The target was oxepin-CoA hydrolase / 3-oxo-5,6-dehydrosuberyl-CoA semialdehyde dehydrogenase.

Target sequence: MRAIPFDVNDSELRETFFRRRLFEAILPLHAGTRPRWGRMTAQQMIEHLLWAFELSNGEAEVECSIPEPQRHSLKVFLYDNRPTPREFMNPVLTAGLPPLRHKGLAEATASLRVEADRFIQQASANPDATHTHPVFGPIAMEEWARSHFKHAYHHLLQFGLIGGE

Starting nanobody, numbered sequentially along the chain: QVQLQESGGGLVQAGGSLRLSCAASGTIFSLDIMGWYRQAPGKEREFVATISRGGSTLYADSVKGRFTISRDNAKNTVYLQMNSLKPEDTAVYYCAVNRLLGRGGFGVIAYWGQGTQVTVSS

Co-folded model of the target and the binder:
């Protein structure tokens, strides 16, 4: 089990993570891999990360229902240099996780690779582009990179794919 | 369930200072953020300042350099030091805790205090 350094404020560490370390960490993941907490399956987790990259790439859309003053304050999480804590209970998934989109984990992972690569390219080419995040509202690519790093790091810990720090 | 009590409001002359306090009772989660909002008569409530449990802060542009948010995690208390006050800072100031619901969800529960009046005379 590997440790990956956490520093949400380090742009080179974030890019190395999306380009390489995330995908090295998920190599042992298989359909039957169980999370250390919560009820998410391996494929649900991969598709959840995929959906977030699709949002940042403008290939999916969502509305932010959180009122403007509150969504503004929540952006502080993007700069807080701590991994998301485990005690955040997943029972607030009141409607459950969405239906699976792929026949299997391998196809879902391939799609995630494609969208992560597209994000790296788009963030470099057009850093001021904005897309709506369901919690933070419209954010630019640097803030999306922070979001993706914290989000993926959290689920890697959840599935025991990296060592706790 | 979180309950919030603000204090420290009052009447002050332009250029003066006030310090607001907000004590939270109940369970505070590691990702809960505490912050200050304000509402002037006839206006919508607006963001003023927020602080994460880890100490990261954000401020509205209208208060940067004049207001400082801080927190005492042992007391679950957040403070707003307001310097160089202007008449346009006149408002009811609300403390809030924002709780991000779940890793797979994107909802937020807000817990609000009752508010404390700040009046800045010219």
């Amino acid at each position: 089990m590997r440790a990956i350094p956490f520093d949400v404020n380090d742009s080179e560490l974030r890019e190395t993570f999306f380009r390489r370390r995330l995908f090295e960490a998920i190599l042992p993941l298989h359909a039957g891999t169980r999370p250390r907490w919560g009820r998410m399956t391996a494929q649900q987790m991969i598709e959840h990360l995929l959906w977030a990259f699709e949002l940042s790439n403008g290939e999916a859309e969502v509305e932010c229902s959180i009122p403007e003053p509150q969504r503004h304050s929540l952006k502080v999480f993007l700069y807080d240099n701590r991994p998301t804590p485990r005690e955040f209970m997943n029972p607030v998934l009141t409607a459950g996780l969405p239906p699976l989109r792929h026949k299997g984990l391998a196809e879902a992972t391939a799609s995630l690779r494609v969208e992560a690569d597209r994000f790296i390219q788009q963030a470099s080419a057009n850093p001021d582009a904005t897309h709506t995040h369901p919690v933070f509202g419209p954010i630019a690519m640097e803030e999306w990179a922070r979001s993706h790093f914290k989000h993926a790091y959290h689920h890697l810990l959840q599935f025991g794919l990296i060592g706790g720090e | 369930q979180v309950q919030l009590q603000e204090s420290g409001g009052g009447l002050v002359q332009a250029g003066g200072s006030l310090r607001l306090s907000c004590a939270a009772s109940g369970t505070i989660f590691s990702l809960d953020i505490m912050g200050w909002y304000r509402q002037a008569p006839g206006k919508e409530r607006e963001f003023v300042a927020t602080i994460s449990r880890g100490g990261s802060t954000l401020y509205a542009d209208s208060v940067k350099g004049r207001f400082t948010i801080s927190r005492d995690n042992a007391k679950n208390t957040v403070y707003l030091q307001m310097n160089s006050l202007k008449p346009e800072d006149t408002a009811v100031y609300y403390c809030a805790v924002n709780r991000l619901l779940g890793r797979g969800g994107f909802g937020v529960i807000a817990y609000w205090g009752q508010g404390t009046q700040v009046t800045v005379s010219s």

All structures and effects on binding described here were predicted by computation, not measured.

## Mutant 1

The binder's CDR3 received L to K at position 100, G to V at position 102 and G to T at position 104, giving a large predicted loss. L100 had rested against target F88 and V135, and the mutant could not be placed reliably on the target. A charge at that hydrophobic patch or the removal of two flexible glycines may have been responsible. The starting design was retained.

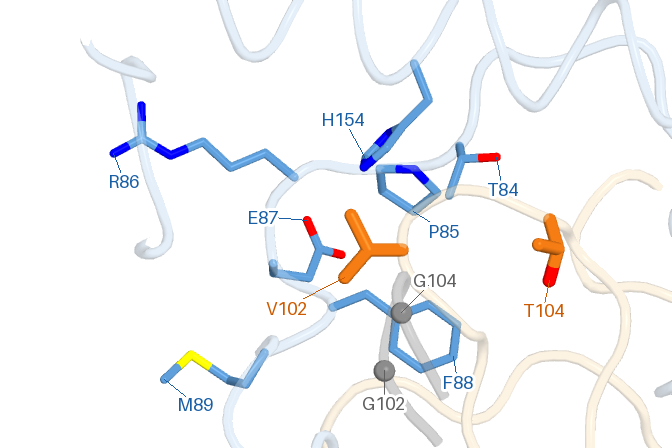
G to V at position 102 and G to T at position 104, overlaid on the earlier pose, with old side chains gray, new ones orange and target residues, including E87, F88 and M89, blue. The close-ups each come from a single predicted structure, whose polar contacts are dashed; the description keeps to bonds found in a majority of the models.

## Mutant 2

S to T at position 56 in CDR2 was favored by the calculation. Serine had only grazed target V76, Y79 and D80, whereas threonine packed against all three, probably helped by its extra methyl group. Although binder S30 lost its backbone hydrogen bond to target R82, this mutant became the running best.

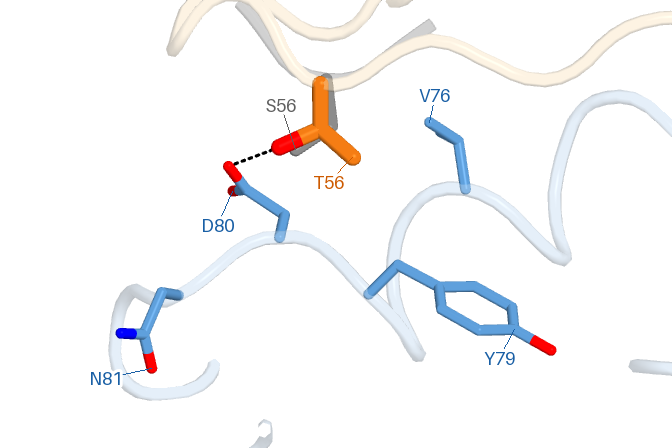
S to T at position 56, with target V76, Y79 and D80.

## Mutant 3

R to W at position 53 left predicted binding essentially unchanged and was not kept. Both side chains made only marginal contact with target R82, so the aromatic ring found no new surface to cover.

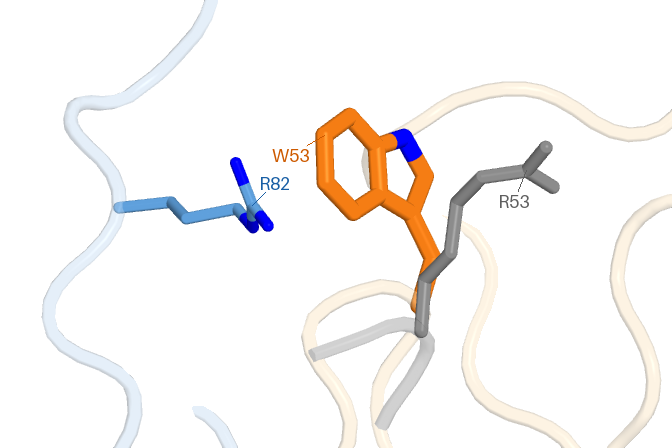
R to W at position 53, with target R82.

## Mutant 4

S to W at position 52 was predicted to destabilize the complex severely and was discarded. The serine had fitted against target V76 and D80 and hydrogen-bonded to D80. No dependable binding mode emerged with tryptophan, suggesting that the site could not readily accept a bulky ring in place of a small hydroxyl side chain.

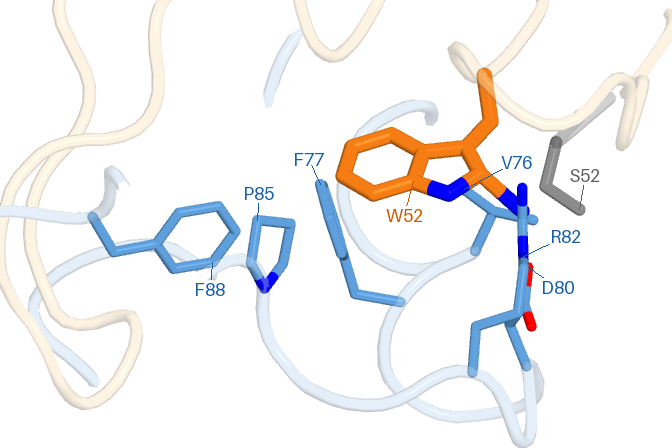
S to W at position 52, with target V76, F77, D80 and R82.

## Mutant 5

Together, S to T at position 52, T to K at position 56 and G to A at position 105 were neutral in the calculation. Binder T52 preserved the hydrogen bond to target D80, K56 still lay against target V76, Y79 and D80, and A105 reached target F77. The binder shifted, gaining some contacts and losing others, and the running best stood.

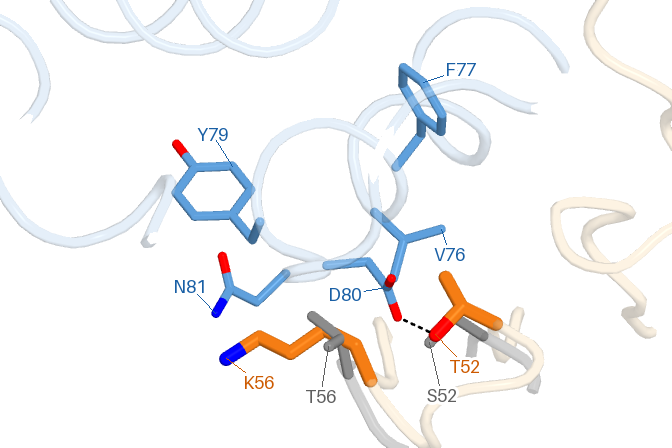
S to T at position 52 and T to K at position 56, with target V76, Y79 and D80.

## Mutant 6

L to W at position 100 produced no appreciable predicted gain or loss. Leucine had contacted target F88, while tryptophan also covered L74, F77 and V135. This hydrophobic patch evidently had room for a larger residue, but the contacts did not explain why filling it brought no benefit. Leucine was retained.

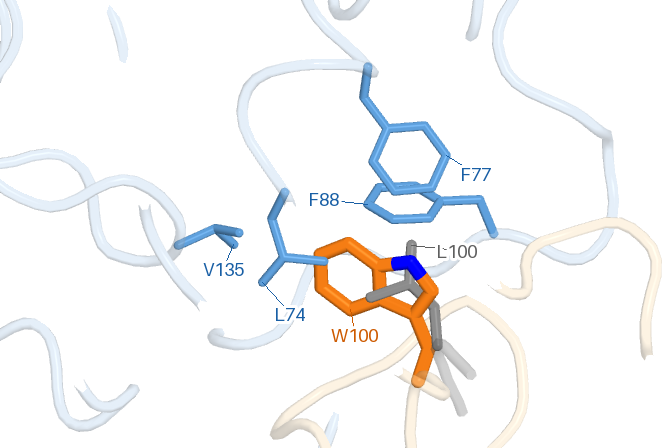
L to W at position 100, with target L74, F77, F88 and V135.

## Mutant 7

S to D at position 30, S to T at position 52 and G to L at position 102 were jointly predicted to stabilize the complex. Binder D30 regained the backbone hydrogen bond to target R82, and T52 kept serine's contacts. Where glycine had merely brushed target M89, L102 packed against target E87 and F88. Charge complementarity and added packing may both have helped, though this mutant did not separate them. All three substitutions entered the running best.

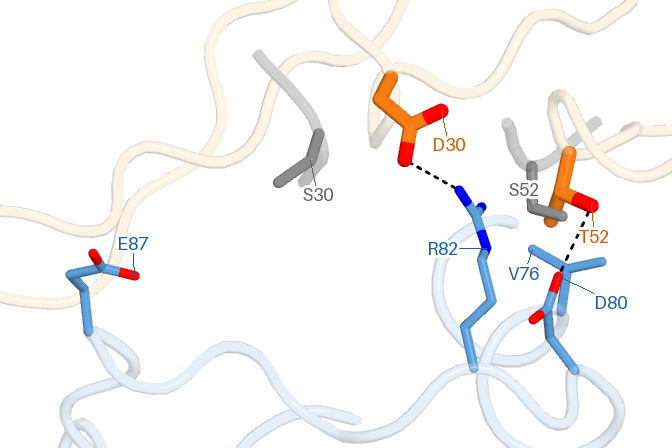
S to D at position 30 and S to T at position 52, with target V76, D80, R82 and E87.

## Mutant 8

The combination of T to N at position 52, T to H at position 56 and G to L at position 105 was strongly disfavored by the calculation. Binder N52 still hydrogen-bonded to target D80 but no longer packed against it. H56 bonded to the backbone of target Y79, whereas T56 had bonded to D80, and L105 met target T94. A poorer fit around D80 was a plausible cause, but no single substitution could be blamed, and none was kept.

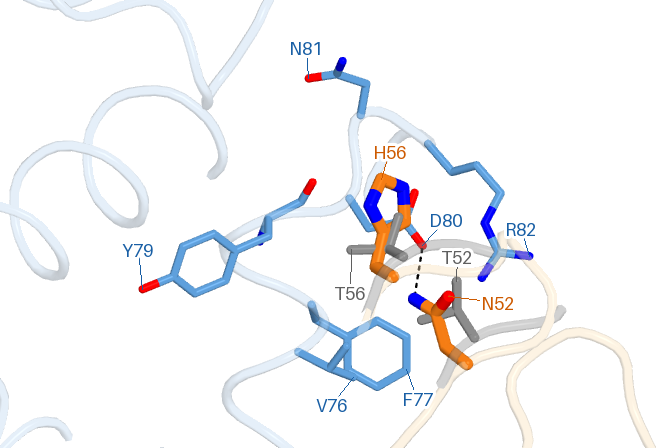
T to N at position 52 and T to H at position 56, with target V76, Y79 and D80.

## Mutant 9

R to G at position 103 made little difference to predicted binding. Neither residue held a consistent contact with the target. The binder shifted, with L31 gaining target F77 and T84 while D30 lost its hydrogen bond to target R82, among other changes that may have cancelled out. Arginine stayed.

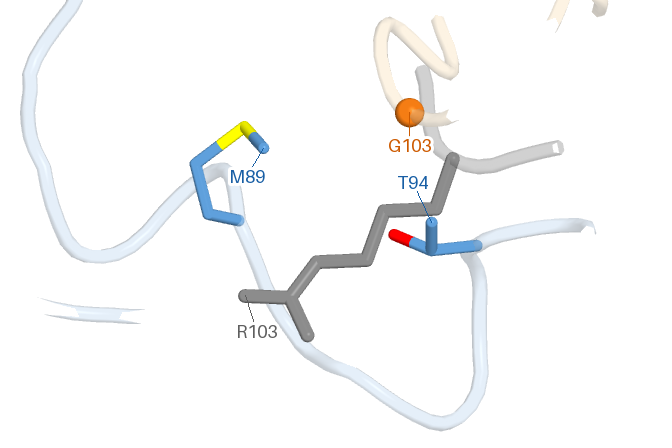
R to G at position 103, with the old binder overlaid on the new pose near target M89 and T94.

## Mutant 10

D to G at position 30, L to G at position 58 and N to S at position 98 caused a large predicted loss. In the running best, D30 had hydrogen-bonded through its backbone to target R82, L58 had covered target K75, V76 and Y79, and N98 had hydrogen-bonded to target S73. Trimming all three may have removed too much support, since no reliable pose remained. The mutant was dropped.

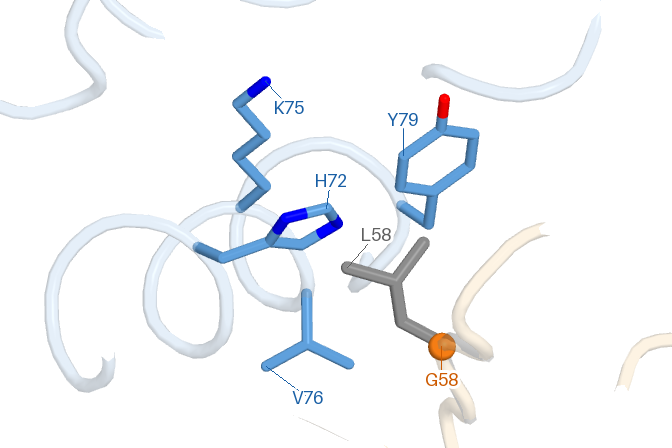
L to G at position 58, overlaid on the earlier pose near target K75, V76 and Y79.

## Mutant 11

With L to N at position 31, the predicted stability of the complex was about the same. Asparagine lay against target P85 as leucine had, suggesting that this contact did not require a hydrophobic side chain. The substitution was not carried forward.

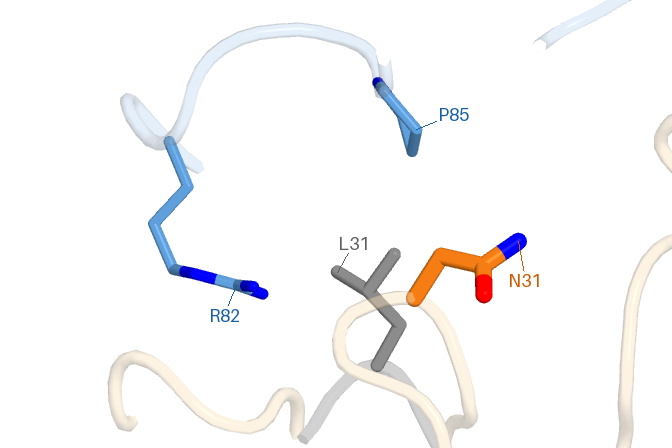
L to N at position 31, with target R82 and P85.

## Mutant 12

N to F at position 98, L to G at position 102 and I to L at position 109 had no net predicted effect. Binder F98 exchanged a hydrogen bond to target S73 for packing against P69, Q70 and S73. G102 gave up leucine's close contact with target E87 and F88, and position 109 remained without a steady partner. Gains and losses may have offset one another, and the running best was unchanged.

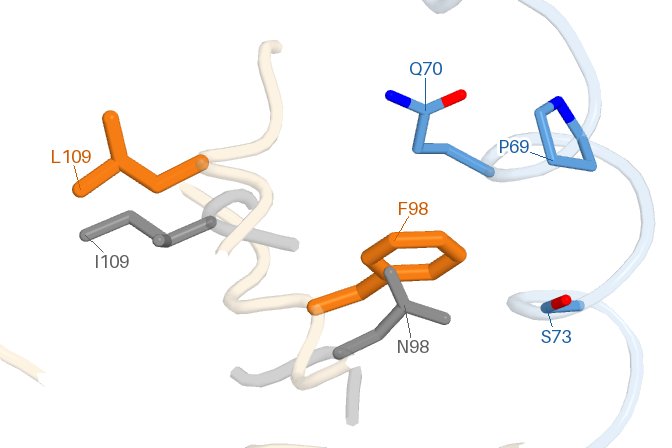
N to F at position 98 and I to L at position 109, with target P69, Q70 and S73.

## Mutant 13

R to W at position 53, repeated on the newer running best, was neither favored nor disfavored by the calculation. Arginine had only skimmed target R82, and tryptophan made no persistent contact, again suggesting a peripheral position. Arginine was retained.

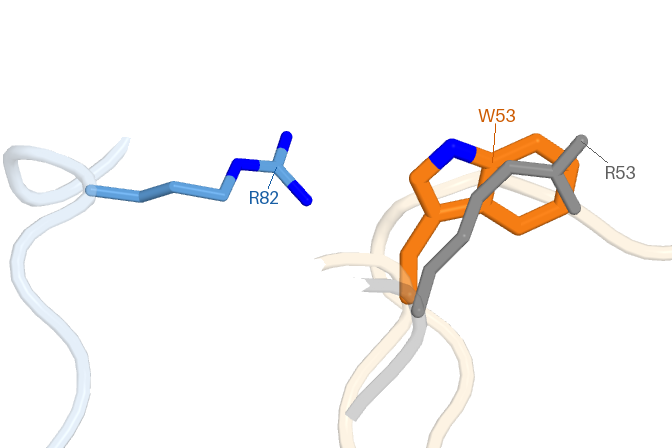
R to W at position 53, with target R82.

## Mutant 14

T to W at position 52 was predicted to destabilize the complex and was set aside. Tryptophan added contacts with target F77 and R82 but lost the hydrogen bond to D80, and binder D30 lost its bond to target R82. As with mutant 4, a small hydrogen-bond donor appeared to suit this site better than a large ring.

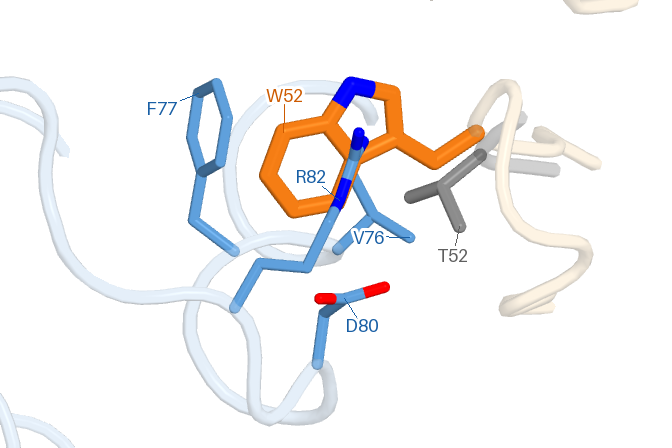
T to W at position 52, with target V76, F77, D80 and R82.

## Mutant 15

G to S at position 54 yielded a predicted gain. Glycine had made no lasting contact, whereas serine hydrogen-bonded to target D80. The benefit probably came from giving that carboxylate another small donor alongside binder T52 and T56. This mutant became the running best.

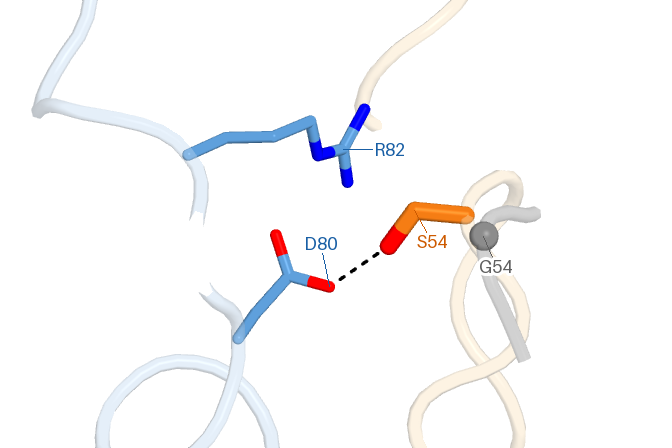
G to S at position 54, with target D80 and R82.

## Mutant 16

T to K at position 57, L to N at position 58 and N to P at position 98 were predicted to destabilize the complex greatly. Binder T57 and N98 had touched the target only lightly, while L58 had packed against target K75 and V76. The mutant had no well-defined pose and was rejected. Loss of the leucine's packing or a backbone distorted by proline could each have contributed.

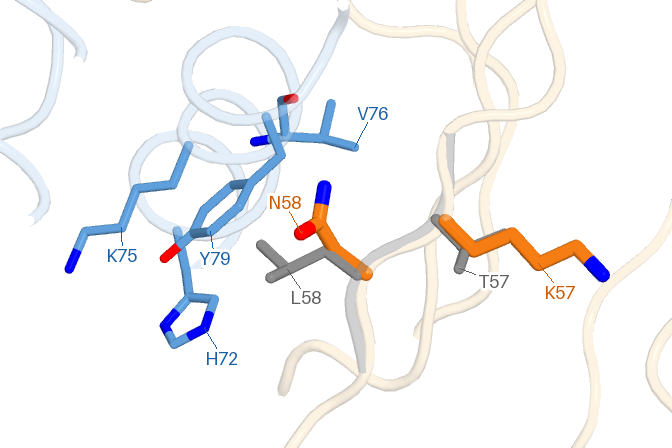
T to K at position 57 and L to N at position 58, overlaid on the earlier pose near target K75 and V76.

## Mutant 17

D to S at position 30, a return to the starting residue, was disfavored by the calculation. The backbone hydrogen bond to target R82 persisted, while binder F106 exchanged target I66 and L74 for P134. Aspartate's advantage may therefore have come from attraction to the positive charge of R82 or from an indirect effect on packing. D30 was kept.

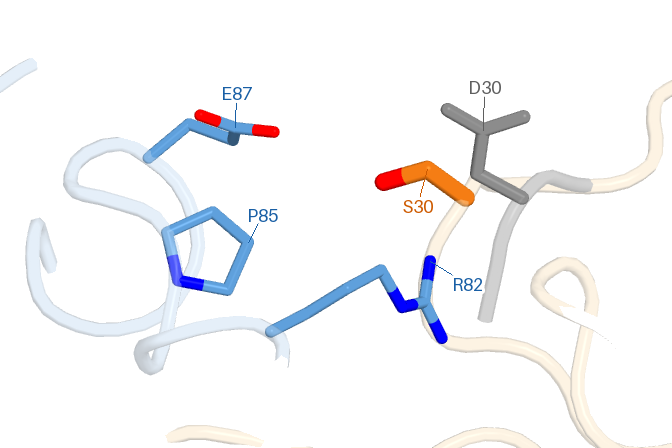
D to S at position 30, with target R82, P85 and E87.

## Mutant 18

T to W at position 57 resulted in a predicted loss and was not adopted. Both residues only grazed target V76, so the local contacts did not explain the result. Elsewhere, binder F106 lost contact with target L74 and binder V108 gained target Q70.

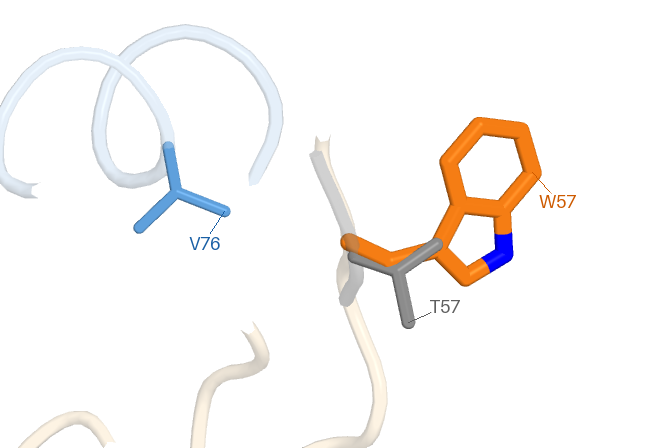
T to W at position 57, with target V76.

## The final design and the target's preferences

Mutant 15 was the best design overall, with a large predicted gain over the start and a confidently modelled interface. It carried S to D at position 30, S to T at position 52, G to S at position 54, S to T at position 56 and G to L at position 102.

Final sequence: QVQLQESGGGLVQAGGSLRLSCAASGTIFDLDIMGWYRQAPGKEREFVATITRSGTTLYADSVKGRFTISRDNAKNTVYLQMNSLKPEDTAVYYCAVNRLLLRGGFGVIAYWGQGTQVTVSS

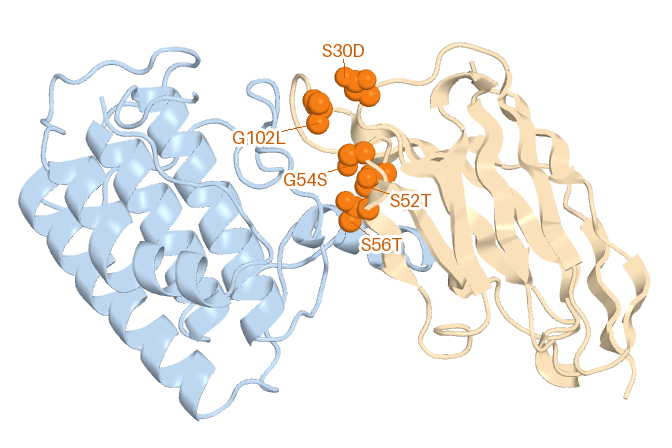
The final complex, with the target pale blue, the binder pale orange and the side chains that differ from the start as orange spheres.

The predictions favored small hydroxyl side chains at binder positions 52, 54 and 56, where they hydrogen-bonded to target D80 and the threonines also packed against target V76. They also preferred aspartate to serine at position 30, near target R82.

Largely hydrophobic binder residues carried the rest of the modelled interface. I33, Y37, F47, T50, L58 and V108 lined the target's helical stretch from P69 to F77, while L100, L102 and F106 covered the surface around target F77, F88 and V135. Most were never varied alone, so their roles were inferred from contacts.

The calculations argued against tryptophan at positions 52 and 57. Less certainly, because these came with other substitutions, they argued against lysine at position 100 and glycine or asparagine at position 58. Extra bulk at positions 53 and 100 brought no predicted benefit, and the gains traceable to single substitutions came from small polar side chains near the target's D80 and R82.